# Reshaping a nanobody interface with SdhE

The starting design was a 122-residue nanobody modelled against the FAD assembly factor SdhE from Cardiobacteriaceae. All structures and effects described here were computed, not measured by experiment.

Target sequence: MNPRLAWLSRRGIKELDIVLQSYLQDDYADAPPAEQQAFASLLEYQDPDILDRLFHGVEDSNAQIAALVVRLRGR

Starting nanobody: EVQLVESGGRLVRTGGSLRLSCAASGRTFNIVQMGWFRQAPGKEREVVAAIYIGDGTAWHADFVKGRFTISRDNAKNTVYLQMNSLKPEDTAVYYCAAQARGIYTGDLETYWGQGTQVTVSS

Here is the predicted structure of the unmutated complex.
Amino acid sequence: MNPRLAWLSRRGIKELDIVLQSYLQDDYADAPPAEQQAFASLLEYQDPDILDRLFHGVEDSNAQIAALVVRLRGR
Amino acid sequence: EVQLVESGGRLVRTGGSLRLSCAASGRTFNIVQMGWFRQAPGKEREVVAAIYIGDGTAWHADFVKGRFTISRDNAKNTVYLQMNSLKPEDTAVYYCAAQARGIYTGDLETYWGQGTQVTVSS
């Protein structure tokens, strides 16, 4: 498991922690490189921006992050 | 406004042990996790271990697993890194880090200590 991503996936917000940590644990290693990079990029966002995309219907202008968010919402 | 003070870095021989300490002060209520990073010359800073403040769950990077242990003093905002079976490749500046939420927006911010040098000789 990537140590930097593990540090960034624990946000202290239960809804985020569940989604981000489960993706990192279960899906990240088998994901395409572009999706892996999108996940690392998403983790650099502040929590309100992550919440907006995951739970409030906001679309990201970056196509790779937008595609990742669709997968995260389906969890 | 979190201040971090590391201590304990020194020269040790291969196979030796060392314990680092990091005390947090300031606005410590909003700390989510604390951890240790290291940076060797010419390399990027990398996370070594972390501990979540809420539940005390610890995590260690694979390259130190079984040799290093992060722990916390529950009565204080102090974390420790117990370093055993030290190798020359562990030579680095070790930084304490705290991830805390800002007062106004709740944004996560990472605060860094000044670093403590660990040198492992043959």

Residues are numbered sequentially along each chain, not by an antibody scheme.

The nanobody gathered around Trp7, on a target helix. Binder residues Gln33 (CDR1), Phe37 (framework), Ala50 (CDR2), and Ala97 and Gln99 (CDR3) all lay against this tryptophan. Nearby, framework Val47 met target Pro3, while Tyr52 and Trp59 of CDR2 covered target Arg10 and the target's N-terminal end, respectively. CDR3 extended the interface through Arg101, Asp107 and Leu108, which together reached target Arg11, Ile13, Gln46 and Asp47.

Each candidate was made from the best design so far, the incumbent, and compared with it. All substitutions were in the binder.

## 1. Arg101Leu

With Arg101Leu, predicted binding fell relative to the incumbent. In CDR3, Arg101 had hydrogen-bonded to the backbone of target Arg11, rested against Ile13 and formed a salt bridge with Asp47. Leucine offers hydrocarbon surface but can make neither polar interaction, a likely reason for the decline. The candidate could not be placed reliably on the target.

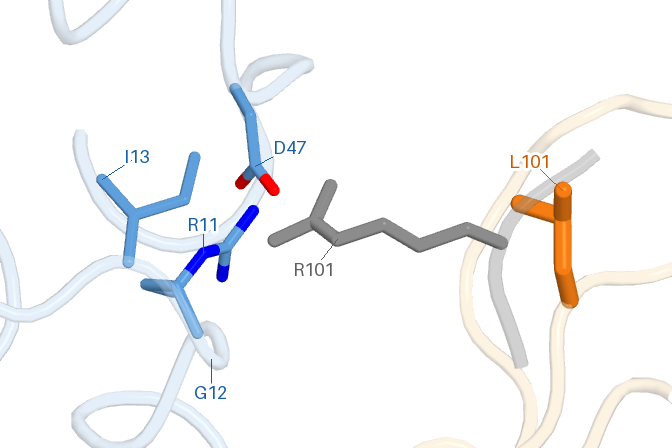
Arg101Leu, with the old side chain in gray, the new one in orange and target Arg11, Gly12, Ile13 and Asp47 in blue. Each close-up shows one of several predicted models, with close polar atoms joined by dashes; the text follows the consensus of the predictions, so the two can differ.

## 2. Gln33Arg/Asp107Tyr

If tested, Gln33Arg/Asp107Tyr would be expected to come out behind the incumbent. Gln33 had touched target Trp7 and hydrogen-bonded to its backbone, while Asp107 had rested on target Gln46. No dependable arrangement emerged for the new pair. A longer, charged residue may have fitted poorly beside Trp7, but the two effects could not be separated.

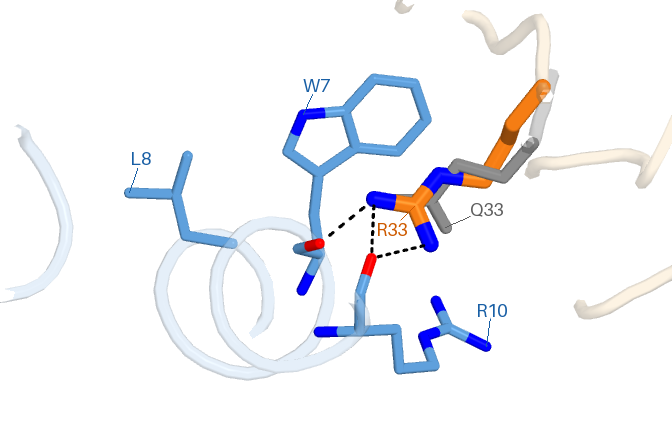
Gln33Arg beside target Trp7, Leu8 and Arg10.

## 3. Arg101Asn

The Arg101Asn candidate showed reduced binding in the prediction, and its position on the target was uncertain. Asparagine can donate hydrogen bonds, but it is short and neutral. It probably could not reproduce arginine's link between the target's Arg11 backbone and Asp47 carboxylate.

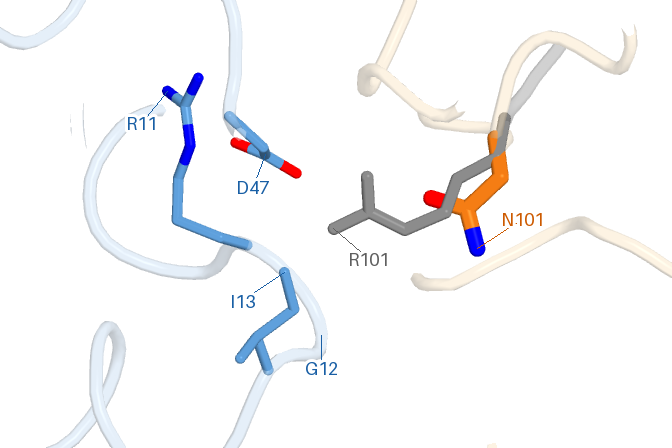
Arg101Asn with target Arg11, Gly12, Ile13 and Asp47.

## 4. Tyr52Glu/Leu108Asp

The Tyr52Glu/Leu108Asp candidate was predicted to bind less tightly than the incumbent. Tyr52 had lain against target Arg10, and Leu108 against target Arg11, with its backbone hydrogen-bonded to target Gln46. Acids near arginines might seem complementary, but carboxylates are costly to strip of water and provide little nonpolar surface. That explanation remained tentative, since the complex was poorly defined and either substitution could have been responsible.

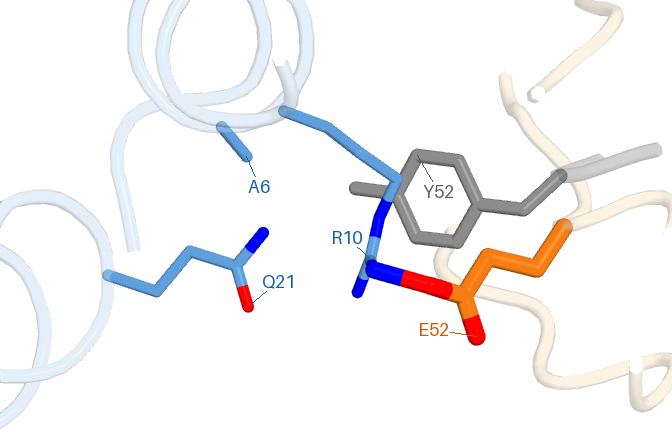
Tyr52Glu near target Ala6, Arg10 and Gln21.

## 5. Ala97Leu

Ala97Leu would probably compromise binding, according to the model. Ala97, at the base of CDR3, had touched target Trp7 with a side chain of just one methyl group. Leucine may have crowded the space occupied by the indole ring, although there was no trustworthy structure to confirm a clash.

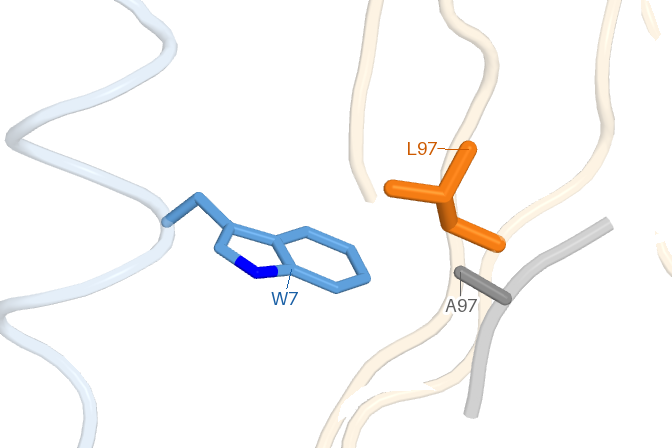
Ala97Leu beside target Trp7.

## 6. Tyr52Gln/Gln99Leu

With Tyr52Gln/Gln99Leu, predicted binding stayed about level with the incumbent. Tyr52 had contacted target Arg10, and Gln99 target Trp7. The pair traded a ring for an amide at one site and an amide for a hydrocarbon at the other. The new contacts could not be established, leaving the tie unexplained, and neither substitution was kept.

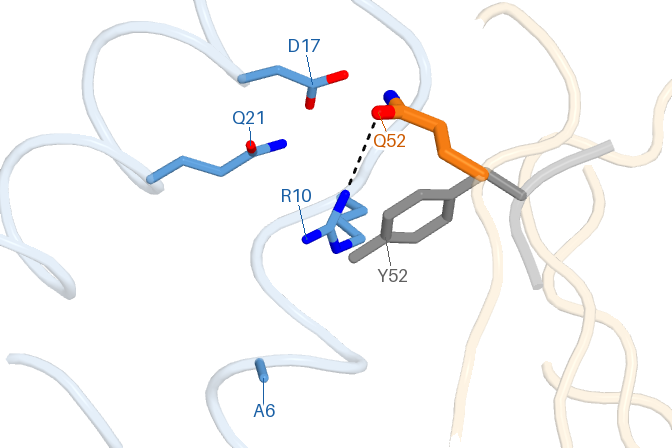
Tyr52Gln near target Ala6, Arg10, Asp17 and Gln21.

## 7. Trp59Met

In a test, Trp59Met would be expected to finish level with the incumbent. The broad ring of Trp59 had spanned target Met1, Pro3 and Ala6, whereas methionine touched only Ala6. The extra coverage therefore seemed to contribute little, and a flexible hydrophobic residue could stand in. With no gain, tryptophan was retained.

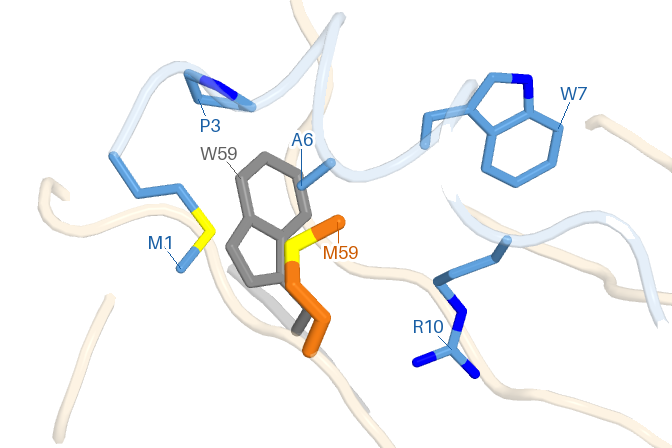
Trp59Met with target Met1, Pro3, Ala6, Trp7 and Arg10.

## 8. Gln33Asn/Gln99Trp

The Gln33Asn/Gln99Trp candidate showed weaker computed binding. Both glutamines had bordered target Trp7. Shortening residue 33 might have pulled its amide away from the target backbone, and enlarging residue 99 might have obstructed the tryptophan. With two changes and no settled binding geometry, neither cause could be singled out.

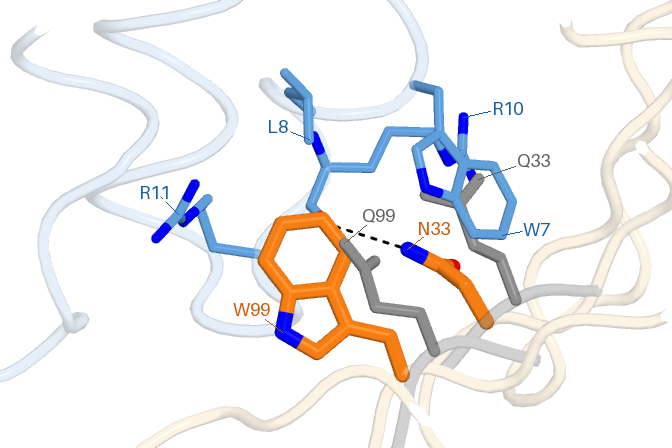
Gln99Trp and Gln33Asn with target Trp7, Leu8, Arg10 and Arg11.

## 9. Arg101Trp

The Arg101Trp candidate was modelled as binding less tightly than the incumbent, and it found no convincing placement. An indole could in principle cover target Ile13 and donate a hydrogen bond, but it has no charge to pair with target Asp47. Bulk apparently did not replace arginine's polar contacts.

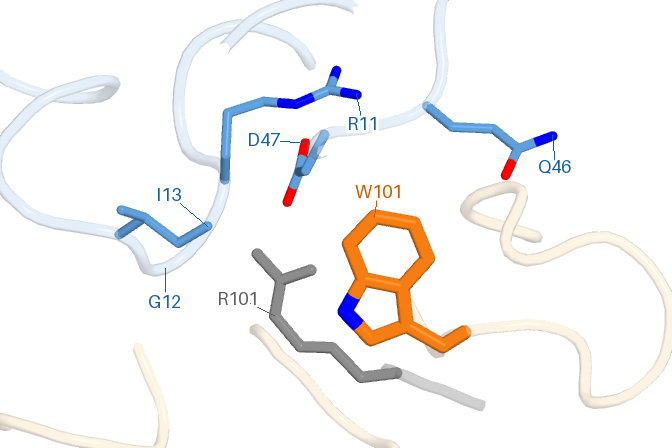
Arg101Trp with target Arg11, Gly12, Ile13, Gln46 and Asp47.

## 10. Gln33Trp

Making Gln33Trp was predicted to impair binding. It removed the amide that had hydrogen-bonded to the backbone of target Trp7 and put a rigid double ring in an already well-occupied region. The lost bond, crowding or both were plausible causes, though the bound arrangement remained unresolved.

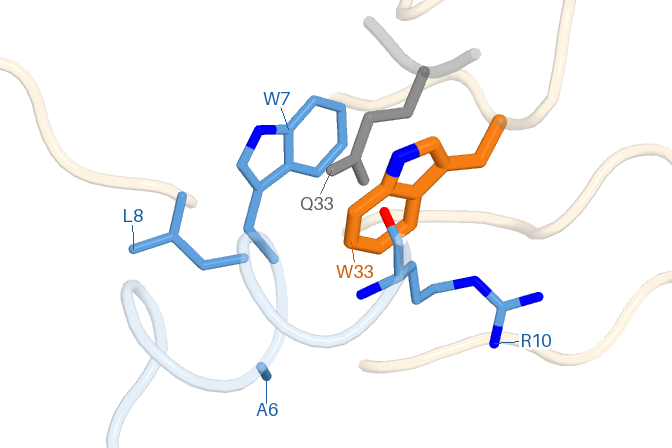
Gln33Trp beside target Ala6, Trp7, Leu8 and Arg10.

## 11. Val32Leu

With Val32Leu, computed binding was essentially flat against the incumbent. Val32 in CDR1 had only grazed target Arg10, Arg11 and Gly12, and the longer leucine settled against Gly12. Glycine offers little surface to bury, which may explain why the contact brought no advantage. Valine stayed.

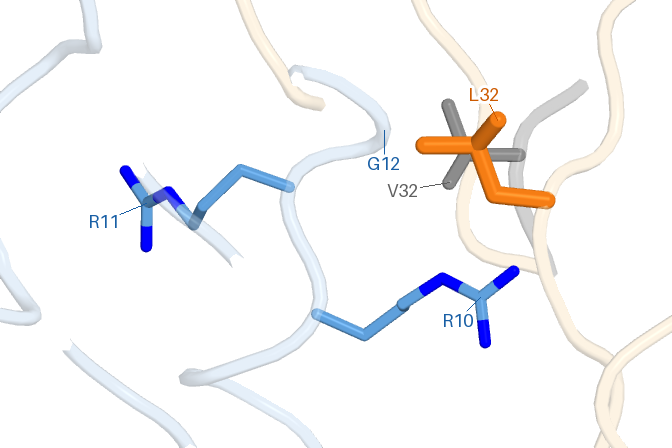
Val32Leu beside target Arg10, Arg11 and Gly12.

## 12. Tyr52Arg/Arg101His

If tested, Tyr52Arg/Arg101His would be expected to trail the incumbent. Arginine at 52 put a positive charge where tyrosine had met target Arg10. Histidine at 101, short and mostly neutral, was unlikely to preserve the salt bridge to target Asp47. Either could have hurt, and the model gave no firm contacts to distinguish them.

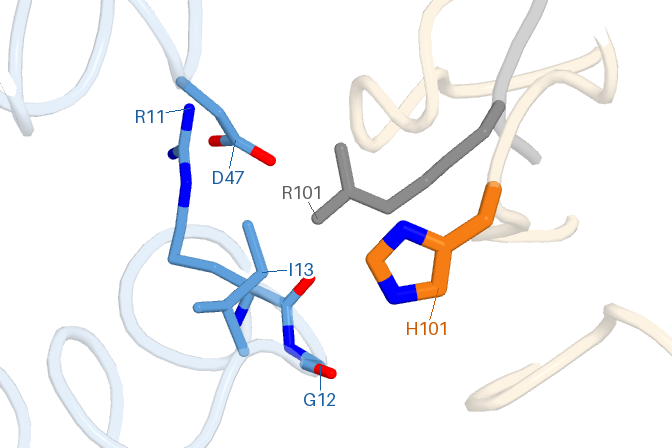
Arg101His with target Arg11, Gly12, Ile13 and Asp47.

## 13. Arg101Tyr

The Arg101Tyr candidate showed reduced predicted binding and lacked a well-defined bound position. Tyrosine combines a flat surface with a hydrogen-bond donor, yet it too fell short of arginine. This supported the inference that the site between target Arg11 and Asp47 needed more than packing and a neutral donor.

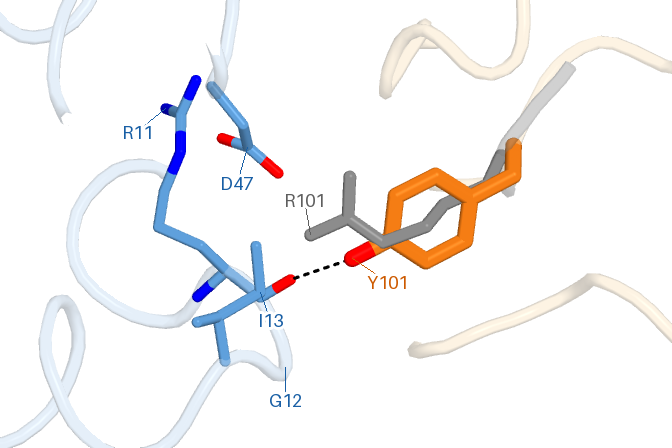
Arg101Tyr with target Arg11, Gly12, Ile13 and Asp47.

## 14. Gln99Arg

The Gln99Arg candidate was predicted to bind more tightly than the incumbent. Gln99 had simply leaned on target Trp7. Arginine kept that contact, reached target Leu8 and hydrogen-bonded to the backbones of Trp7 and Arg10.

Here the target helix gave way to a loop, and such helix ends often expose carbonyl oxygens that suit a guanidinium group. The new bonds apparently outweighed any repulsion from nearby target Arg11. This candidate became the incumbent.

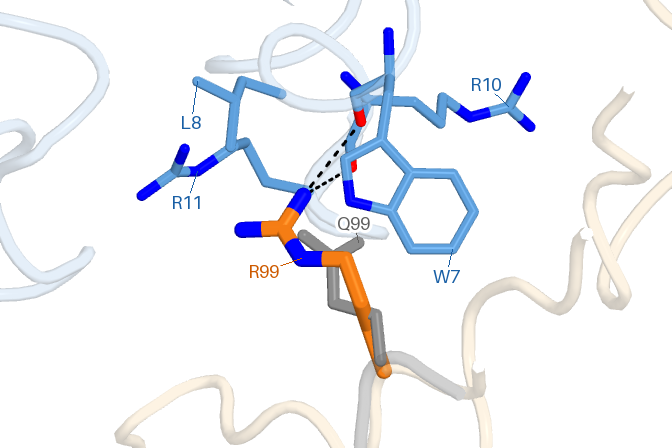
Gln99Arg with target Trp7, Leu8, Arg10 and Arg11.

## 15. Gln33Phe

Adding Gln33Phe would probably compromise binding severely, the calculation indicated. A phenyl ring cannot make glutamine's hydrogen bond to the backbone of target Trp7. No credible complex was obtained, but this result and Gln33Trp together suggested that the position favored a slender polar side chain over an aromatic one.

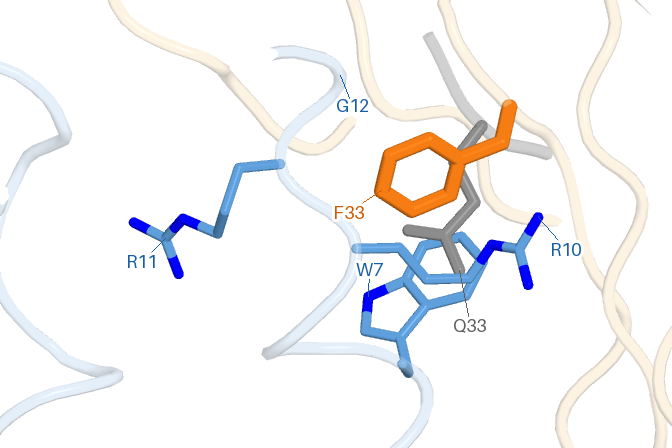
Gln33Phe beside target Trp7, Arg10, Arg11 and Gly12.

## 16. Tyr52Asn/Asp107Tyr

With Tyr52Asn/Asp107Tyr, predicted binding rose above the incumbent's. Asn52 still touched target Arg10, which now also met binder Gln33. Tyr107 preserved the contact with target Gln46 and added Pro48.

Aromatic rings often sit well against proline, and the smaller residue at 52 may have let Arg10 settle differently. Neither substitution was tried alone, however, and Asp107Tyr had earlier belonged to a losing pair, so the credit could not be divided. Both were carried forward with Arg99.

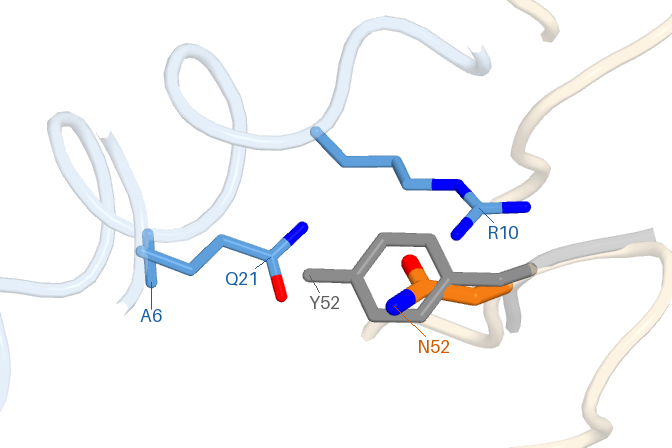
Tyr52Asn near target Ala6, Arg10 and Gln21.

## 17. Arg101Lys

In a test, Arg101Lys would be expected to fall far behind the incumbent. Lysine preserved the positive charge, yet the candidate could not be positioned with any certainty. Charge alone thus appeared insufficient. Arginine's longer reach and planar array of donors probably allowed it to engage the target's Arg11 backbone and Asp47 at once while lying against Ile13.

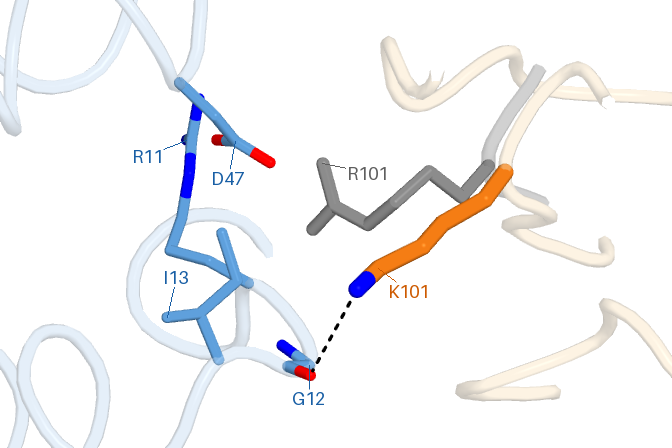
Arg101Lys with target Arg11, Gly12, Ile13 and Asp47.

## 18. Gly102Asn

The Gly102Asn candidate showed improved binding in the prediction. Neither residue at this CDR3 position made a persistent target contact, so direct interactions did not explain the gain. Elsewhere, the backbone of binder Val32 acquired a hydrogen bond to target Arg10. Replacing a flexible glycine may have steadied the loop and adjusted how the nanobody sat. Asn102 joined the incumbent.

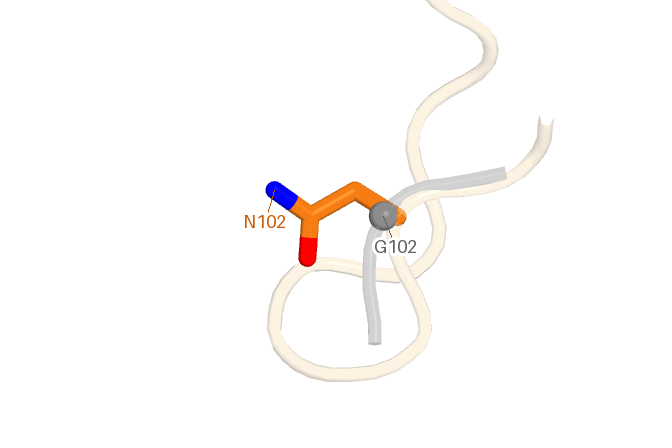
Gly102Asn, with no target residue close enough to be drawn.

## 19. Arg99Gln

The Arg99Gln reversion was predicted to bind far less tightly than the incumbent. Arg99 had by now hydrogen-bonded to the backbones of target Trp7, Leu8 and Arg10, whereas glutamine merely touched Trp7. The backbones of binder Val32 and Ile53 also lost their hydrogen bonds to target Arg10. Arginine thus appeared to support a network beyond its own contacts, and it was retained.

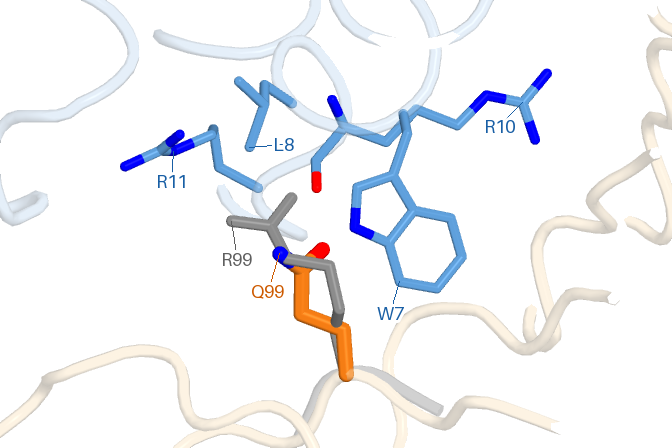
Arg99Gln with target Trp7, Leu8, Arg10 and Arg11.

## The resulting design

The best design was candidate 18, carrying Tyr52Asn/Gln99Arg/Gly102Asn/Asp107Tyr. Its predicted binding was far better than that of the starting nanobody, although confidence in the modelled interface was only moderate.

Final sequence: EVQLVESGGRLVRTGGSLRLSCAASGRTFNIVQMGWFRQAPGKEREVVAAINIGDGTAWHADFVKGRFTISRDNAKNTVYLQMNSLKPEDTAVYYCAARARNIYTGYLETYWGQGTQVTVSS

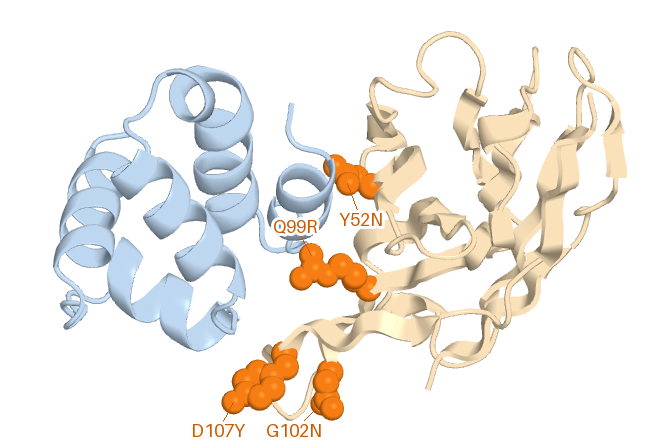
The whole final complex, with the target in pale blue, the binder in pale orange and the side chains that differ from the start as orange spheres.

## What SdhE asks of a binder

The predictions favored two CDR3 arginines, both bonded to target backbone. Arg99 engaged the end of the helix at target Trp7, Leu8 and Arg10, despite the positive residues nearby. Arg101 linked target Arg11, Ile13 and Asp47, and every candidate that replaced it fared worse, even with lysine.

Around target Trp7, they favored a close-fitting cradle of binder Gln33, Phe37, Ala50 and Ala97, with a hydrogen-bonding amide at 33 and a small side chain at 97. Target Arg10 formed another focus in the final model, meeting the binder's Val32 and Ile53 backbones, the Gln33 and Asn52 side chains, and Asp55 through a salt bridge. Asn52 was favored jointly with an aromatic Tyr107 over target Gln46 and Pro48, while Asn102 seemed to help indirectly. Binder positions 32 and 59 each tolerated another hydrophobic residue without benefit.

The predictions argued against replacing either arginine, putting an aromatic ring at 33 or adding bulk at 97. They also disfavored introducing acids at 52 and 108 together, however inviting the target's positive charges might look.